The binder in this tutorial covers a patch of β-strands, bordered by helices and loops, on the Gp37 protein from Ktedonobacterales. All structures and binding effects described here come from computation, and none has been measured.

The target sequence is: MTEYPVDSPFLPGDALVGPIIRQIAAIIRQQVAGVSIVYETPPDAPPEHNGVLLALSGFRIISDTNGKLLVSVRVGVRHMIRRASFDENIAEAYAYIMPYLQAFSAWRNQTLNGLARQVTPTHGGVTQLVASGQTFVCLIVNLDVLTEFNIPTS

The starting design, a 67-residue minibinder, is: QEFSIRFLGGGDSEEDIMDAVEVMIFFIRDEEDLEEAIEAIAEEFGLDEDEVKEVVEEAYYKYLSRQ

Each round mutates the best design so far, called the parent sequence, and compares the variant with it.

## Round 1: D19N and F27L

Hypothetically, would D19N and F27L make this binder worse or better at binding the target? Worse, by prediction. Both lie in the binder's first helix, where D19N removes a negative charge and F27L trades an aromatic ring for a smaller aliphatic group. Neither design can be placed reliably on the target, so contacts cannot explain the drop. The parent sequence stays.

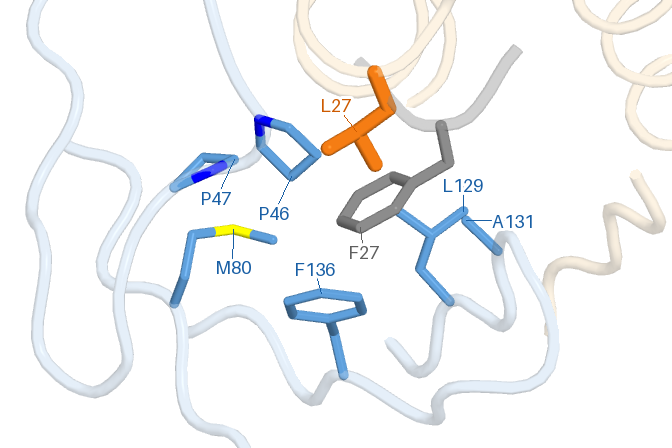
F27L, with the old side chain in gray, the new one in orange and target residues in blue, including P47, M80, L129 and F136. Throughout, dashed lines are the polar contacts of just the one model drawn; the discussion ignores those that don't recur across predictions.

## Round 2: I5Q

Is the I5Q variant expected to be a stronger or weaker binder than the parent sequence? Weaker. The mutation puts a polar amide in the binder's first strand, in place of a hydrophobic, β-branched residue of the kind strands favor. Either loss could matter, but the binding position is uncertain for both designs. The mutation is dropped.

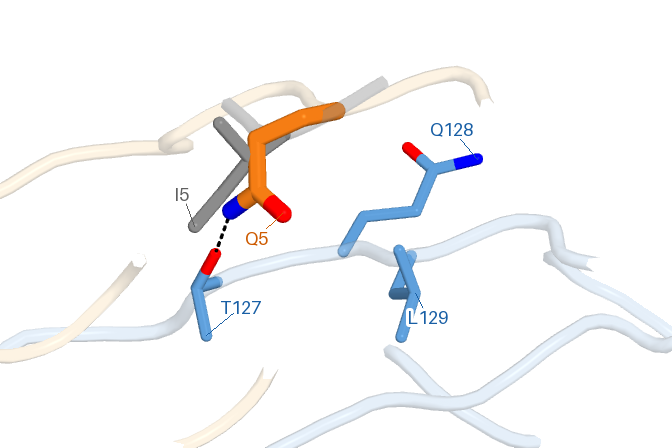
I5Q beside target residues T127, Q128 and L129.

## Round 3: I5V and R66H

Is the variant with I5V and R66H predicted to be the better binder? No, it is predicted to be comparable, and the parent sequence stays. Valine keeps position 5 hydrophobic and β-branched, which may be why it seems better tolerated than glutamine. However, R66H also removes most of a positive charge from the third helix, and there is no dependable pose in which to separate their effects.

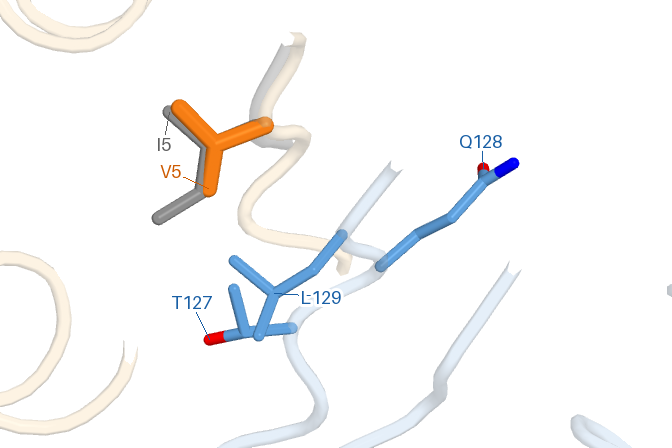
I5V beside target residues T127, Q128 and L129.

## Round 4: E2M and M24Y

True or false: E2M with M24Y strengthens predicted binding. False; it gets weaker. E2M removes an acid from the opening loop, and M24Y puts a bulky ring where the first helix had a flexible side chain. With no trustworthy placement before or after, the cause is unclear. Neither mutation is kept.

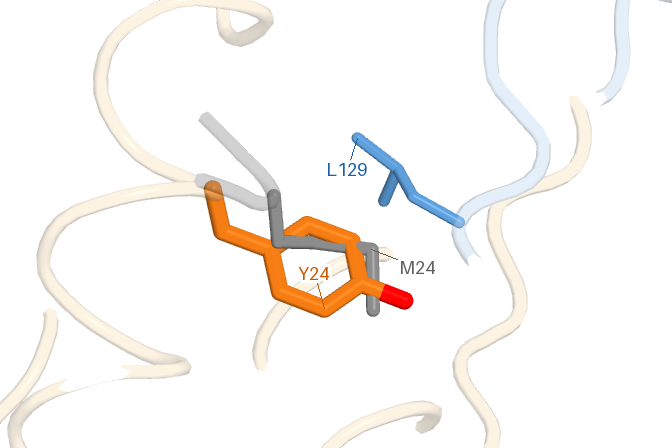
M24Y beside target residue L129.

## Round 5: F7R and F27L

Would F7R and F27L be expected to make binding worse or better? Worse. The binder loses an aromatic ring from both its first strand and its first helix, and the strand gains a positive charge. F27L has now appeared in two weaker variants, but never alone, and the pose is still unresolved. Both phenylalanines stay.

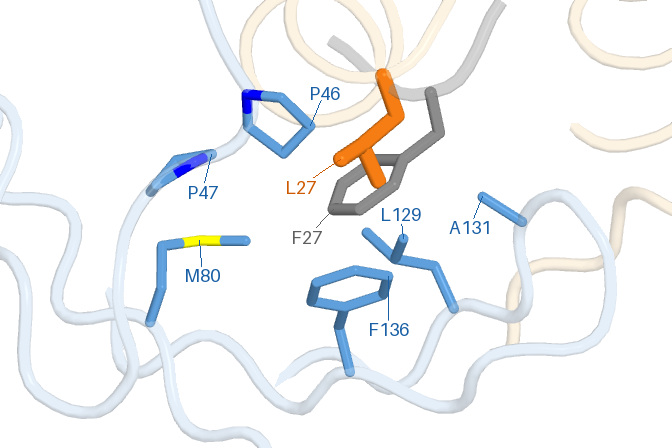
F27L near target residues P47, M80, L129, A131 and F136.

## Round 6: S4I

Does S4I give a stronger or weaker predicted binder? Neither; it is about on par with the parent sequence, which stays. Isoleucine generally suits a strand better than serine does, yet this change to the first strand leaves the binder without a well-defined place on the target.

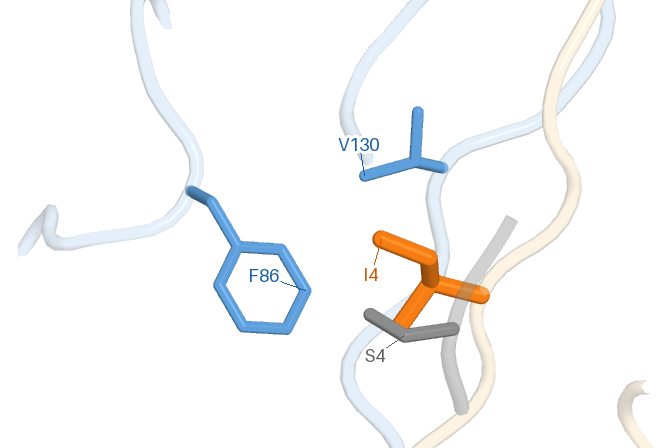
S4I near target residues F86 and V130.

## Round 7: G9E and Q67R

Is the variant with G9E and Q67R predicted to be the better binder? Yes, and the model now places it with confidence. In the binder's first strand, E9 hydrogen-bonds to the target's Y94 and rests against Y94 and V126, while its backbone pairs with that of V126. At the binder's tail, R67 lies against the target's P42.

Glycine is flexible and has no side chain to offer, so glutamate may both steady the strand and anchor it. The credit cannot be divided between the mutations, and both enter the parent sequence.

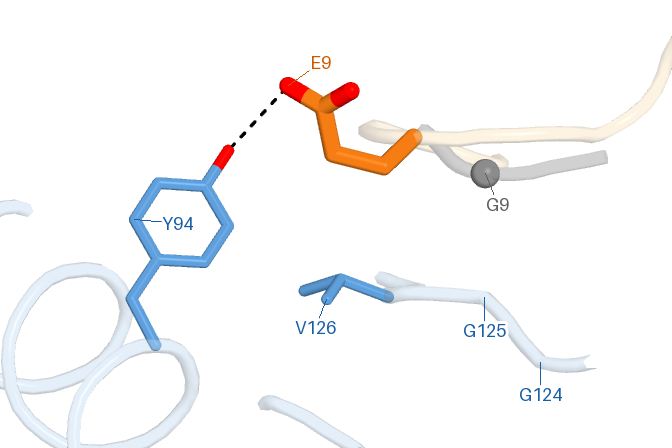
G9E beside target residues Y94, G124, G125 and V126.

## Round 8: I5Q

True or false: I5Q strengthens predicted binding in this new parent sequence. False; it gets far weaker. The binder's I5 sits against the target's T127 and L129, whereas with Q5 the whole binder loses its reliable placement. Glutamine probably fits poorly here because its amide needs hydrogen-bond partners, which a largely nonpolar contact supplies badly. This agrees with round 2, and I5 stays.

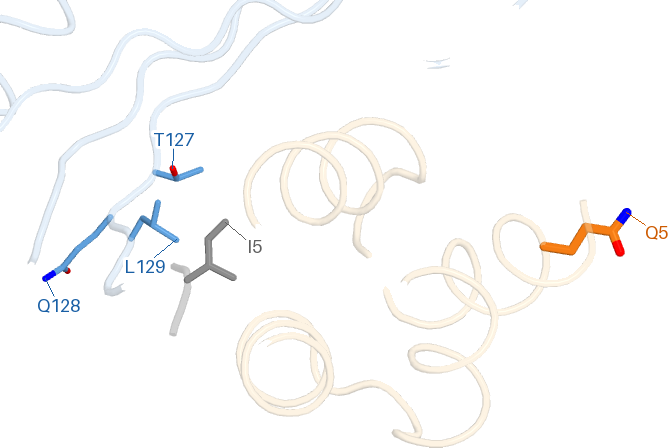
I5Q, with the variant laid onto the earlier design's pose, beside target residues T127, Q128 and L129.

## Round 9: V23I

Hypothetically, would V23I make binding worse or better? Better, the model predicts. In the first helix, V23 contacts the target's R78, L129 and I140. I23 keeps these and also reaches C138, which suggests that its extra carbon fills spare room on the strand surface. The binder's F26 loses its contact with the target's A55, but the net effect is favorable and I23 is carried forward.

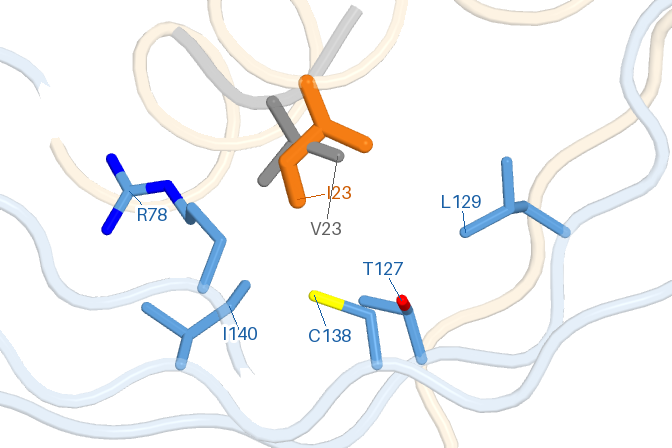
V23I among target residues R78, T127, L129, C138 and I140.

## Round 10: F3M and L8I

Is the variant with F3M and L8I expected to bind more strongly or more weakly? More strongly. In the first strand, L8 contacts the target's I90 and V126 and pairs with the V126 backbone. I8 retains all this and adds F86 and Q128. In the opening loop, F3 rests on the target's A131, while M3 only grazes V130 and A131.

The wider reach of I8, with a branched shape suited to a strand, is a plausible explanation, though neither mutation is tried alone. Both are kept.

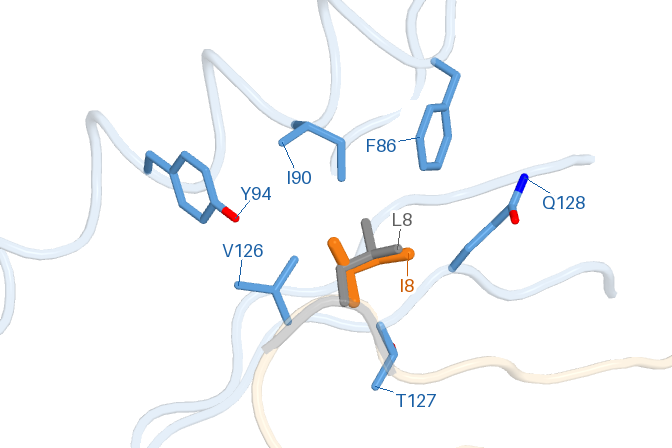
L8I among target residues F86, I90, Y94, V126 and Q128.

## Round 11: E2K and I25A

Is the variant with E2K and I25A predicted to be the better binder? Yes, and both mutations are kept. Their own contacts do not explain why: loop residue 2 just brushes the target's V130 with either charge, and helix residue 25 has no consistent target contact at either size.

Elsewhere, the binder's Q1 and M3 settle against the target's V130 and A131, and its K62 gains a hydrogen bond to the backbone of target L56. The binder's E22 loses a salt bridge to target R74. The benefit may come indirectly, through a shift in how the binder sits.

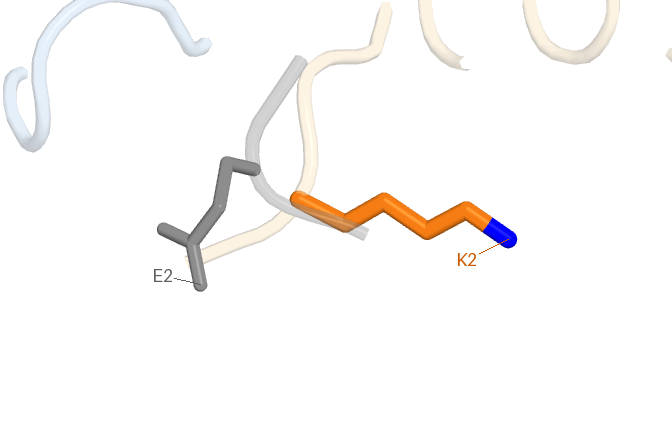
E2K, with no target residue close enough to be drawn.

## Round 12: I23V and R29T

True or false: I23V with R29T strengthens predicted binding. False; it gets far weaker, and the pose becomes unreliable. In the parent sequence, I23 contacts the target's R78, L129, C138 and I140, while the loop residue R29 only skims S132.

Undoing round 9 probably costs something, but earlier designs held a clear pose with V23. R29T, or the combination, may therefore matter more than the faint contact of R29 suggests. Both mutations are discarded.

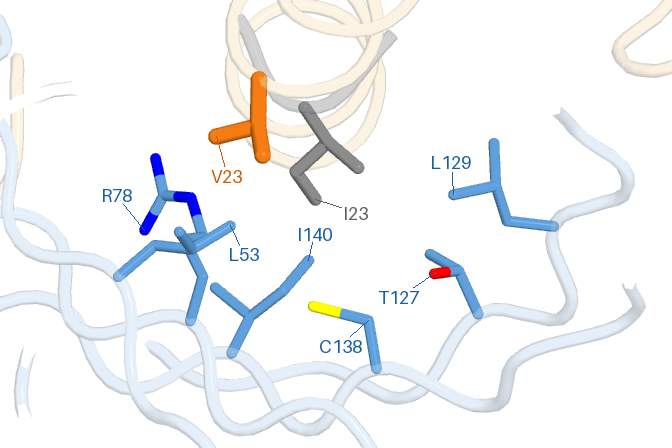
I23V, with the variant laid onto the earlier design's pose, among target residues R78, L129, C138 and I140.

## Round 13: E15D and E22D

Would E15D and E22D be expected to make binding worse or better? Worse. Each keeps a negative charge on the first helix but shortens it by one carbon. D15 retains the salt bridge to the target's R74 and the contact with H123, but loses the hydrogen bond that E15 makes to N142. D22 retains the salt bridge to the target's R78 but no longer touches or hydrogen-bonds to S57.

Reach seems to matter as well as charge, and aspartate's lower preference for helices may add to the cost. Both glutamates stay.

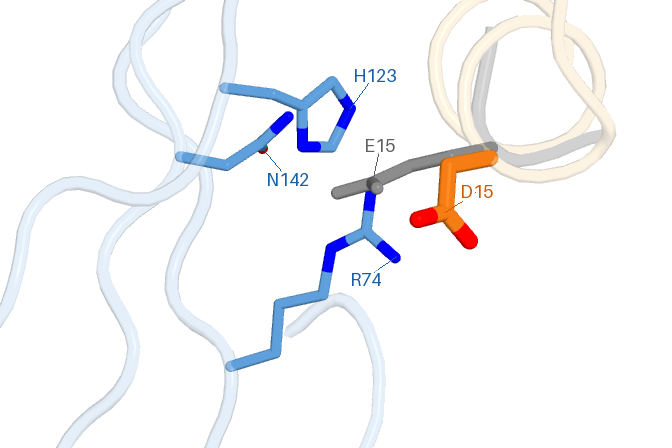
E15D beside target residues R74, H123 and N142.

## Round 14: Y63V

Is the Y63V variant a stronger or weaker predicted binder than the parent sequence? Stronger. Either side chain at this position in the third helix contacts the target's P42, so the gains appear elsewhere. The binder's R66 hydrogen-bonds to the backbone of target E40, R67 gains contact with P42, and E22 recovers its salt bridge to R74. The smaller valine may let the end of the helix sit more snugly against the target's loop. V63 is carried forward.

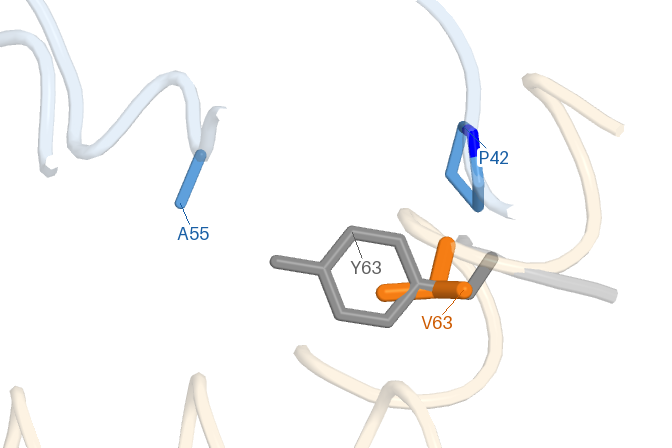
Y63V near target residues P42 and A55.

## Round 15: R6K and K62S

Is the variant with R6K and K62S predicted to be the better binder? No, it is predicted to be comparable. Strand residue 6 pairs with the target's Q128 through backbone atoms, which lysine supplies as well as arginine does. In the third helix, S62 loses the hydrogen bond from K62 to the backbone of target L56, while the binder's D19 gains contact with target R78. The lost bond may be minor, or offset by the other changes. The parent sequence stays.

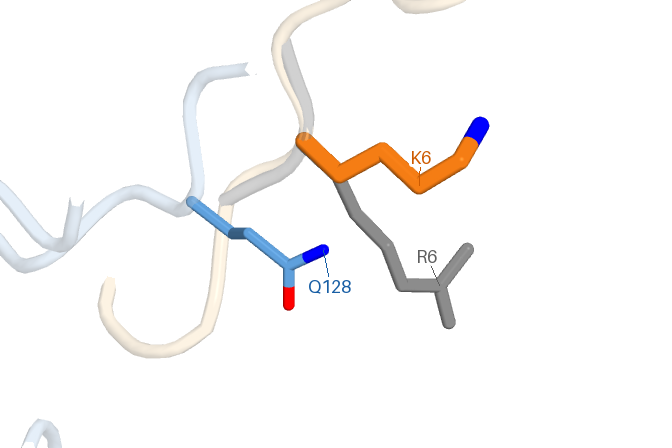
R6K beside target residue Q128.

## Round 16: Q1S

True or false: Q1S strengthens predicted binding. False; it is essentially unchanged. Q1, at the tip of the opening loop, rests on the target's V130, while the shorter serine makes no lasting contact. The contact of binder M3 with target A131 and the salt bridge from binder E22 to target R74 also disappear, so these seem individually to count for little. Q1S is not kept.

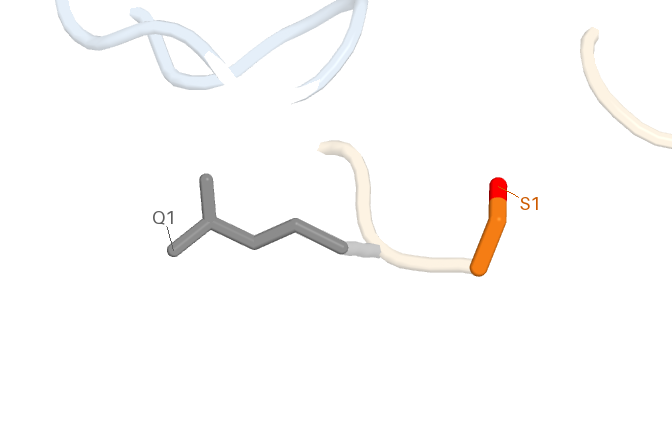
Q1S, with the old binder laid onto the new pose and no target residue close enough to be drawn.

## What this target wants

The best design is the one from round 14, which carries E2K, F3M, L8I, G9E, V23I, I25A, Y63V and Q67R. It has a confidently modelled interface and is predicted to bind far better than the start.

Its sequence is: QKMSIRFIEGGDSEEDIMDAVEIMAFFIRDEEDLEEAIEAIAEEFGLDEDEVKEVVEEAYYKVLSRR

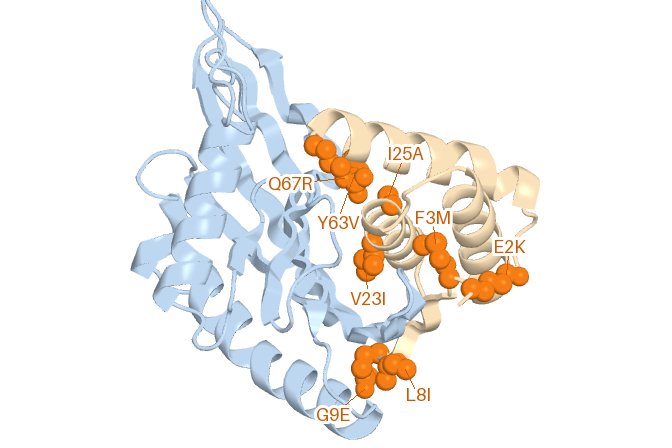
The whole final complex, with the target in pale blue, the binder in pale orange and the side chains that differ from the start as orange spheres.

The predictions favor a binder strand that pairs with the target's backbone, with binder residues 4, 6, 8 and 9 bonding to target V130, Q128 and V126. This strand does best with a branched hydrophobe at position 5 against target T127 and L129. It also carries F7 against target T127 and I140, I8 toward F86 and I90, and E9 bonded to Y94.

On the first helix, the predictions favor isoleucine at position 23, against target C138 and I140. The neighboring F26 covers target P42, L53 and A55, and F27 covers P47, M80, L129, A131 and F136, though neither is tested alone. The binder's acidic E15, D19 and E22 meet the target's R74 and R78, with glutamate's length apparently useful at 15, 22 or both.

At the target's loop from E40 to D44, the predictions favor valine over tyrosine at binder position 63. The binder's R29, R66 and R67 bond to that loop's backbone, and R67 also forms a salt bridge with D44.

The predictions argue most clearly against glutamine at binder position 5 and against combining I23V with R29T. They also disfavor shortening both helix glutamates, and the variants that remove aromatic rings at positions 7 and 27.